What neutral protease asks of an antibody binder

How does an antibody grip a surface that offers charge, aromatic rings and bare backbone side by side? That is the problem posed by this site on neutral protease from Bacillales, shown here as what may be one domain of it. A greasy binder surface would leave the charges unanswered, and a purely polar one would waste the rings. The binder is an antibody Fv, a heavy and a light chain, and residue numbers simply count along each chain. Both the structures and the direction of every binding change are computed predictions; no measurement has confirmed them.

Target sequence: MTDFSSDLVYQYESGALNEAISDIFGTLAEFHDNNDPDFEIGEDIYTPNTAGDALRSMSDPTKYGDPDHYSVRYTGTSDNGGVHINSGIINKAAYLLSEGGTHYGVSVPGVGTDKMGAIFYRANTVYFTSSTNFSQARAGLVQAAKDLYGSASAEVNAVNKAFDAVGVY
Starting binder: VH: DVQLQESGPSLVKPSQTLSLTCSVTGDSIDNNLWSWIRKFPGNRLEYMGYVLGEGGTDYNPSLKSRISITRDTSKNQYYLDLNSVTTEDTATYYCANGQLDYWGQGTLVTVSA VL: DIVLTQSPATLSVTPGNSVSLSCRASQSVNDLLHWYQQKSHESPRLLIKYADDLESGIPSRFSGSGSGTDFTLSINSVETEDFGMYFCQQRTNFLATFGGGTKLEIK

Backbone model:
Amino acid sequence: MTDFSSDLVYQYESGALNEAISDIFGTLAEFHDNNDPDFEIGEDIYTPNTAGDALRSMSDPTKYGDPDHYSVRYTGTSDNGGVHINSGIINKAAYLLSEGGTHYGVSVPGVGTDKMGAIFYRANTVYFTSSTNFSQARAGLVQAAKDLYGSASAEVNAVNKAFDAVGVY
Amino acid sequence: DVQLQESGPSLVKPSQTLSLTCSVTGDSIDNNLWSWIRKFPGNRLEYMGYVLGEGGTDYNPSLKSRISITRDTSKNQYYLDLNSVTTEDTATYYCANGQLDYWGQGTLVTVSA
Amino acid sequence: DIVLTQSPATLSVTPGNSVSLSCRASQSVNDLLHWYQQKSHESPRLLIKYADDLESGIPSRFSGSGSGTDFTLSINSVETEDFGMYFCQQRTNFLATFGGGTKLEIK
């Protein structure tokens, strides 16, 4: 049982987390195959132009109207509670973790795509469940970084900074 | 280095609006998340809320019917408005950044008739 | 809301001795627990972030430990400039909350 007493809230954020994981690992596969990939998510040619399949950016979600901070998240019911919209928040954190940057005054040291990928892969396979919300995802990613690199590592600090930057606590 | 400075009245009458300004130097207000915190007599700290440099806000639920935090990027300032104050709103008010590692010096506001 | 309970409320210590300050959360805050010092007539100063990460410029006699609900700030060999208020702080949504504080005073 969750601490929040609202399964609907977890479904909305858990859906957006699942969409972000798809974007993250799709992007990482592009890095593996392409040597000069970007953090832009293209339109799927097998899904006609619908609002749910619009272009996304991990480096700047607001380029396509998606939130880059939890305080400006979509709270409506469209798009299954905004799963393709609020995924921008997790995508931005993954981008910052990989590439670094300063976002809303938080400086995030980048750890590179390989380490970002390893952290997300471990969290997704060991710690995430079908109902994981954003706060729980952060906890799982921090623990994954601890498992891989040690509790006092630069990688743990980078995960904490990345999620602070997007307002997910 | 980022510096924050609170300004505004030190005395406000009950039922009025408490209005404070935080002036930020050493960084652009667009580039951070900006907070208001207050410390009551007896040393209790309460986080009041924040504004993003681009305008998004979140407020403490205990205050959300009375509080507004806004900013003016051209002046590099952000503001606290707290409506319908009572003597229980007497506190030292601090501005701070989002990480809460840069704080203003604080300004005491007394609410009394 | 998450309630942070600090104990003891007041701690009297002779300089040179070591102390531990406790903060207990009403529910898990994972590692998202931070420690602040506030001396008389000063603003709060960040000491420890993420439970155990010493802030740059803070003396190494300060350390933090704990996870979940039970956290400790330790000061090894207290110095006279260490006297003042100590607060724990958490944020596990947008809402930051603070403990009631521990006053560290000279014995």

Look at the starting model. Heavy L52 and N32 rest against the target's Y104, and heavy Y50 covers its H69 and S71. Heavy Q99 reaches the target's V106 and D164. On the light chain, D31 forms a salt bridge with the target's K146, Y50 hydrogen-bonds to its D164, and L32 and R91 meet its Y169. This is the first parent sequence; a replacement is carried forward only when it is predicted to improve on the parent.

1. Is there any predicted binding benefit from heavy Y50V, light Y50F and light D53N together? None; the trio is a serious predicted liability, and the parent sequence stays. Heavy Y50, in CDR-H2, covers H69 and S71, while light Y50, in CDR-L2, contacts N160 and D164 and hydrogen-bonds to D164. Light D53 only grazes N157. The model cannot place the variant with confidence, so no new contacts can be read. Phenylalanine lacks tyrosine's hydroxyl, which may cost the bond to D164, but three replacements share the blame.

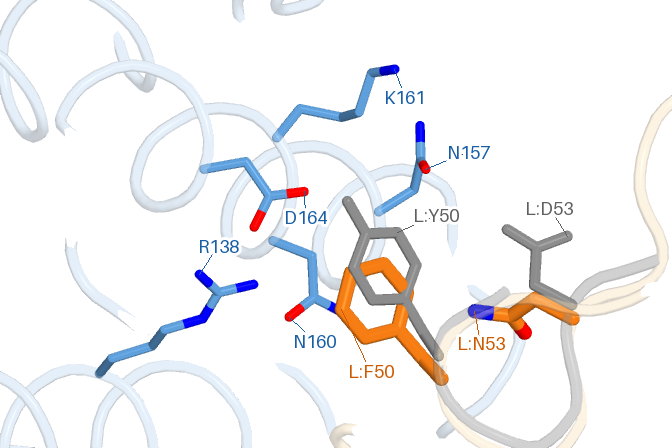
Close-up of light Y50F and D53N laid onto the earlier pose, old side chains gray, new ones orange, and target residues R138, N157, N160, K161 and D164 blue. Throughout, dashed lines are the polar contacts of just the one model drawn; only those that persist from model to model count as bonds in the text.

2. What verdict would you give light Y50P for binding the target? Unfavourable; predicted binding goes down steeply, and the parent sequence is kept. Here the position stands alone. Tyrosine lies against N160 and D164 and hydrogen-bonds to D164; with proline, the model finds no dependable placement. Proline has neither the aromatic ring nor the hydroxyl, so it probably cannot replace either part of that contact.

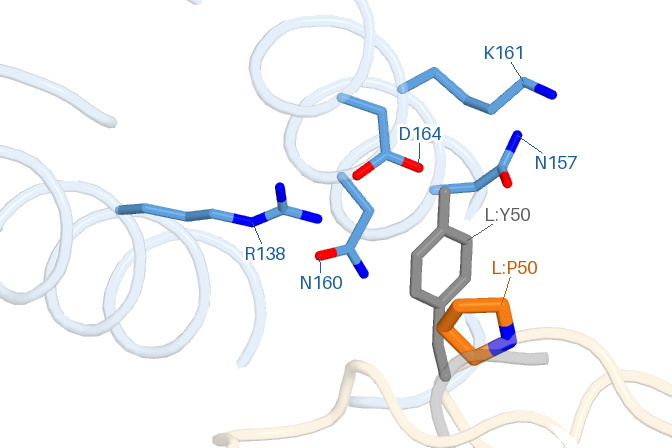
Close-up of light Y50P laid onto the earlier pose, with target residues R138, N157, N160, K161 and D164.

3. Should heavy N32R, light L32I and light Y50F be prioritized when choosing which binders to make? No, deprioritize them; predicted binding falls far below the parent sequence, which remains in place. Heavy N32, in CDR-H1, sits on Y104 and G105; light L32, in CDR-L1, touches R138 and Y169; light Y50 holds D164. The variant's pose is too uncertain to show what replaces these contacts. Arginine is much larger than asparagine and may crowd the Y104 contact, yet the step cannot say which replacement does the damage.

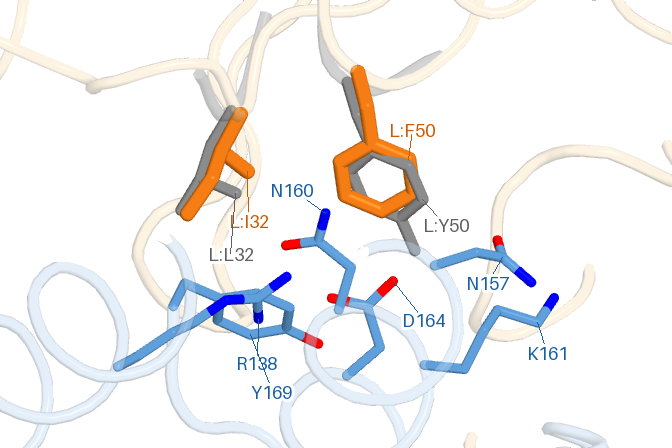
Close-up of light Y50F and L32I laid onto the earlier pose, with target residues R138, N157, N160, K161, D164 and Y169.

4. Where does the heavy G98R variant land relative to the parent sequence? Far below it, by prediction, so the parent does not change. G98 lies in CDR-H3 and has no steady contact with the target, which might make it look free to vary. But the model has no trustworthy pose for the arginine version. A likely reason is size: a long, charged side chain now has to fit where glycine had none.

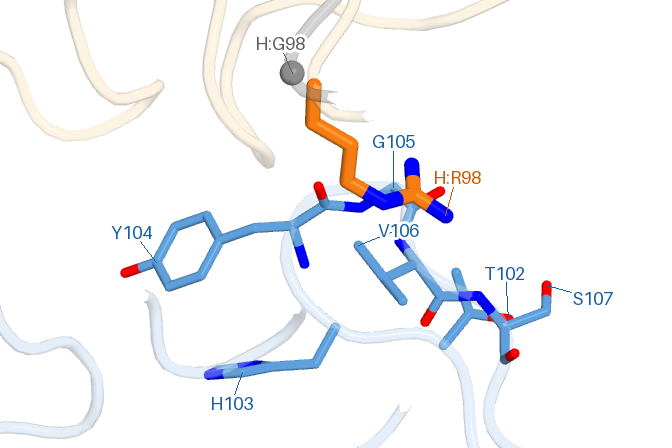
Close-up of heavy G98R laid onto the earlier pose, with target residues T102, H103, Y104, G105, V106 and S107.

5. Would a variant with heavy N31R, N32G and L52Y be preferred over the parent sequence for engaging the target? No, the parent is predicted to bind far better, and it stays. N31 pairs with G105 backbone to backbone, N32 rests on Y104 and G105, and L52, in CDR-H2, covers H69 and Y104. The new pose is not reliable enough to compare. Glycine removes the N32 side chain altogether, a plausible loss of contact, though it cannot be separated from the other two replacements.

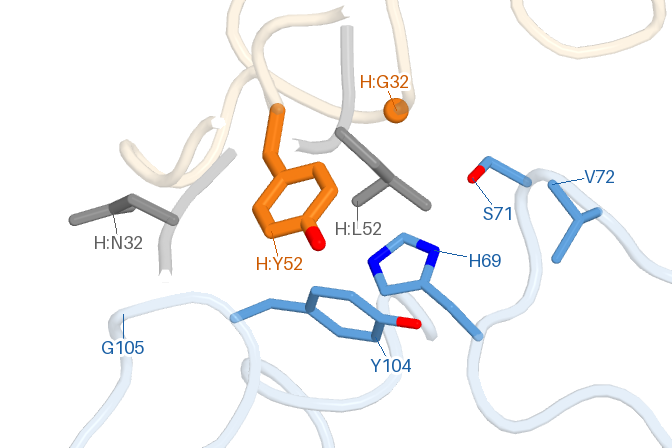
Close-up of heavy L52Y and N32G, with target residues H69, S71, V72, Y104 and G105.

6. Thinking about heavy L52W, heavy T57H and light N93V for the binder: worth it? Probably not; binding is predicted to fall sharply, and the parent sequence holds. L52 covers H69 and Y104, T57 has no steady contact, and N93, in CDR-L3, only brushes Y70 and Y169. Again the modelled placement is unsettled. Tryptophan is far bulkier than leucine and may not fit between H69 and Y104, but its companions leave that unproven.

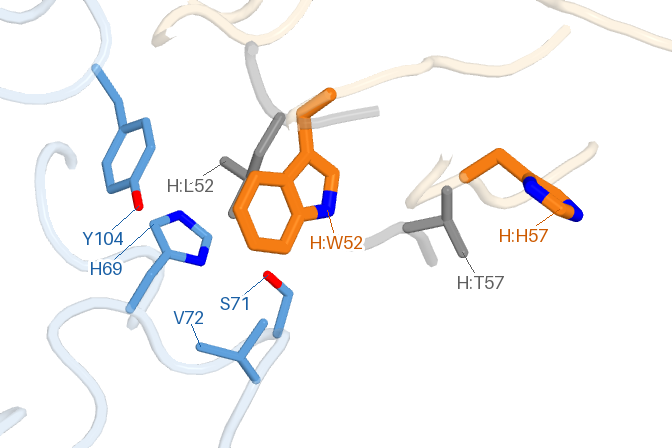
Close-up of heavy L52W and T57H, with target residues H69, S71, V72 and Y104.

7. Does light L32I alone bring any binding benefit? None is predicted; it is a liability, though a plainer, smaller one than those before, and the parent sequence stays. Leucine touches R138 and Y169, and so does isoleucine. The two side chains are equally greasy and equal in size, differing only in where they branch. The listed contacts do not explain the drop.

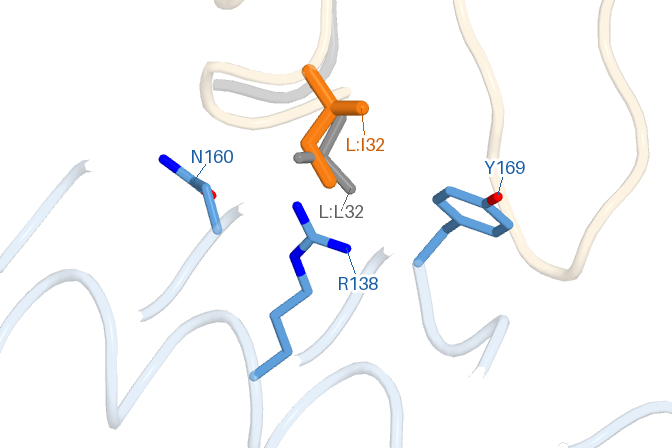
Close-up of light L32I, with target residues R138, N160 and Y169.

8. What verdict would you give heavy G53N? Favourable; predicted binding goes up, and N53 enters the parent sequence. The glycine, in CDR-H2, has no steady contact, while asparagine makes slight contact with Y104. Yet the model also drops the N31 backbone bond to G105 and the contact of heavy E54 with Y104. On contacts alone this looks like a poor trade, so the gain remains unexplained.

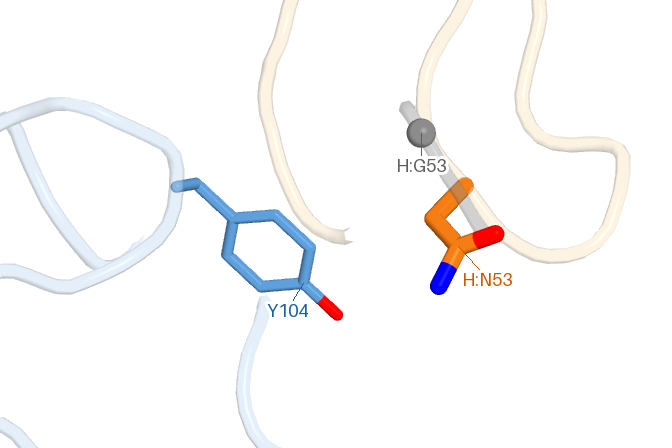
Close-up of heavy G53N, with target residue Y104.

9. Should heavy G55R, light L32Q and light F94G be prioritized together? No particular reason; predicted binding is about the same, and the parent sequence is unchanged. R55, in CDR-H2, lightly touches S71 and V72, where glycine had no steady contact. Q32 still meets R138 and Y169. F94, in CDR-L3, lay across H69, Y70, S71, G167 and Y169, but G94 only skims Y169. The N31 backbone bond to G105 returns, and heavy Q99 gains contact with D164 while giving up a hydrogen bond to K161. Gains and losses may be cancelling, but the step cannot apportion them.

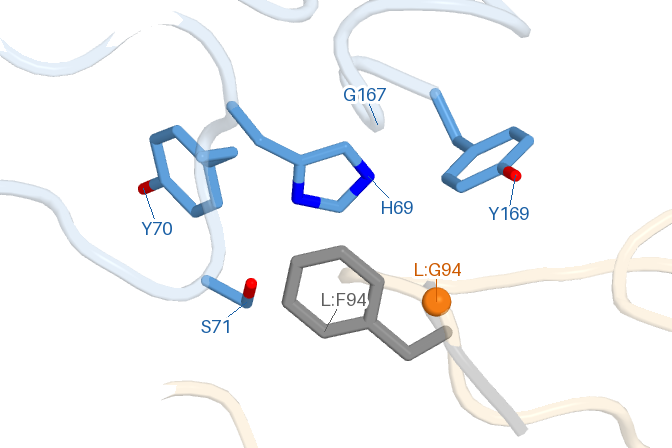
Close-up of light F94G, with target residues H69, Y70, S71, G167 and Y169.

10. With N53 now in place, where does heavy G98R land? Far below the parent sequence once more, by prediction, so the parent stays. G98 still has no steady contact of its own, and the arginine variant still has no convincing pose. The new background does not rescue it, which fits the idea that this spot in CDR-H3 has little tolerance for a large charged side chain.

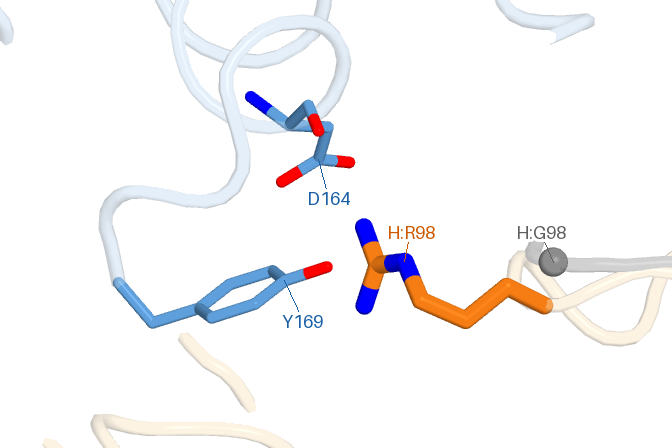
Close-up of heavy G98R laid onto the earlier pose, with target residues D164 and Y169.

11. Would heavy N32M be preferred over the parent sequence? No, the parent is predicted to bind far better and is retained. In this parent, the N32 side chain rests on Y104 and hydrogen-bonds to the backbone of G105. Methionine gives no confident placement. It is greasy where asparagine is polar, so it probably cannot replace that hydrogen bond.

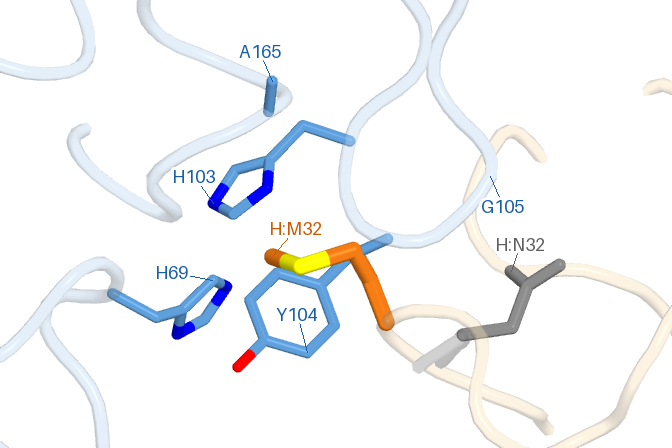
Close-up of heavy N32M laid onto the earlier pose, with target residues H69, H103, Y104, G105 and A165.

12. Heavy G55R returns, this time alone: worth it? Probably, yes. A gain in binding is predicted, and R55 joins the parent sequence. The arginine lightly touches S71 and V72. Elsewhere, N31 regains its backbone bond to G105, Q99 contacts D164 but loses its hydrogen bond to K161, and light K49, a framework residue, forms a salt bridge with D164. Arginine's length probably lets it reach a loop that glycine could not.

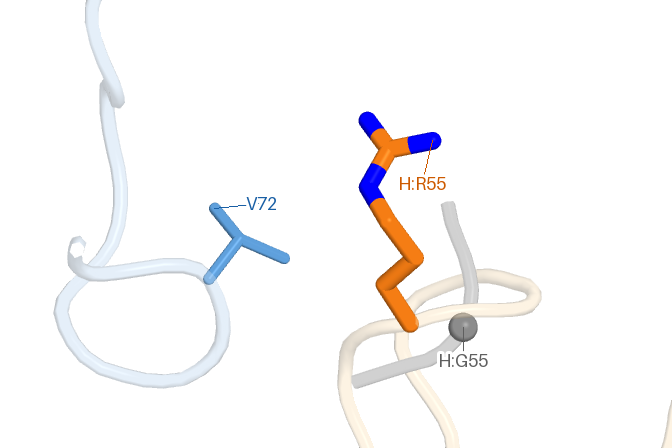
Close-up of heavy G55R, the old binder laid onto the new pose, with target residue V72.

13. Is there any benefit from heavy L52Y, heavy Q99M and light D31E? None; the trio is predicted to bind far worse, and the parent sequence stands. This time there is a pose to read. Y52 meets V72 and Y104 and hydrogen-bonds to Y104, but leaves H69. E31 keeps the salt bridge with K146. M99 still touches V106 and D164 without the hydrogen bond to D164, as expected of a nonpolar side chain. Light K49, D53 and R91 also lose their polar links to D164, N157 and Y169. Which replacement starts this is unresolved.

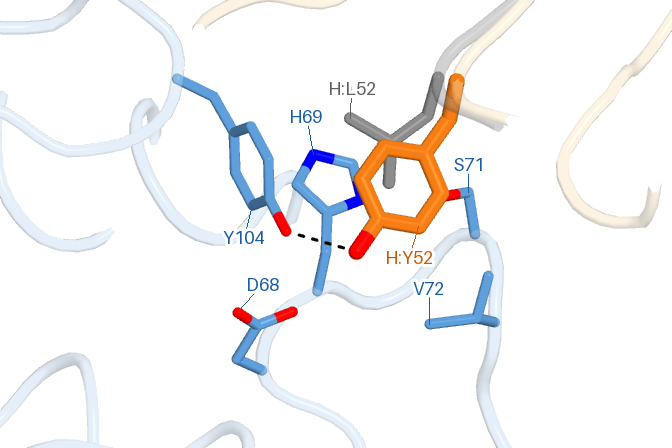
Close-up of heavy L52Y, with target residues D68, H69, S71, V72 and Y104.

14. What verdict would you give heavy L33V, heavy T57K and light F94G? Favourable; predicted binding goes up, and all three enter the parent sequence. V33, in CDR-H1, grazes H69 and Y104 just as leucine did, and K57 has no steady contact, like the threonine before it. F94 lay on Y70 and S71, while G94 only skims Y169, and light R91 loses its hydrogen bond to Y169. The contacts do not account for the gain, and no single replacement can claim it.

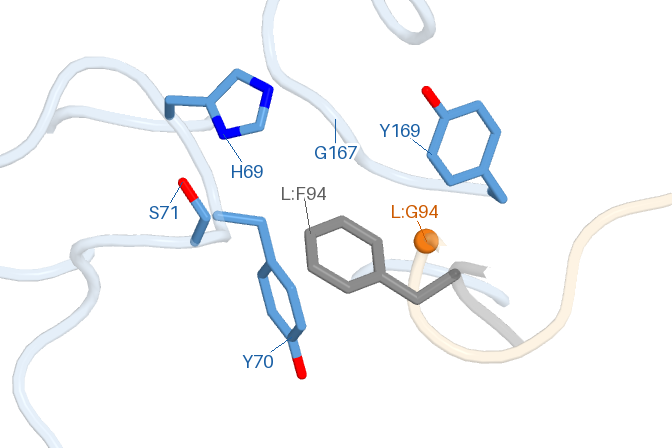
Close-up of light F94G, with target residues H69, Y70, S71, G167 and Y169.

That last variant is the overall best, predicted to bind far better than the starting binder. It carries heavy L33V, G53N, G55R and T57K, and light F94G. In its model, R55 rests on V72 and hydrogen-bonds to that residue's backbone.

Final binder: VH: DVQLQESGPSLVKPSQTLSLTCSVTGDSIDNNVWSWIRKFPGNRLEYMGYVLNERGKDYNPSLKSRISITRDTSKNQYYLDLNSVTTEDTATYYCANGQLDYWGQGTLVTVSA VL: DIVLTQSPATLSVTPGNSVSLSCRASQSVNDLLHWYQQKSHESPRLLIKYADDLESGIPSRFSGSGSGTDFTLSINSVETEDFGMYFCQQRTNGLATFGGGTKLEIK

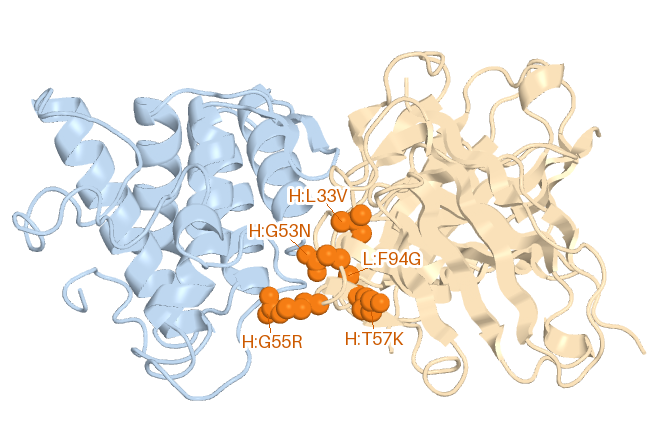
The whole final complex, target pale blue and binder pale orange, with side chains that differ from the start as orange spheres.

So what does this target want from a binder? The predictions favor polar and charged partners for its helices: light Y50 on N160 and D164, light D31 opposite K146, light K49 and heavy Q99 at D164. Proline at light 50 is best avoided; phenylalanine there appears only in failing combinations, so its own effect is open. Around Y104 and G105, they favor a small polar asparagine at heavy 32. Methionine fails there alone, while arginine and glycine fail only in company. Leucine at heavy 52 is the safe choice beside H69 and Y104, since every combination with tyrosine or tryptophan there does badly, though none isolates the position.

Near S71 and V72, a long arginine at heavy 55 is favored, and asparagine at heavy 53 helps for reasons the contacts leave unclear. Keep glycine at heavy 98, where arginine fails in two backgrounds. Keep leucine at light 32 over isoleucine; glutamine there is untested alone. Glycine at light 94 is acceptable in the best combination, so a large ring is not essential there. The broader lesson is that a residue without contacts is not always free to change, and a replacement that adds contacts does not always help.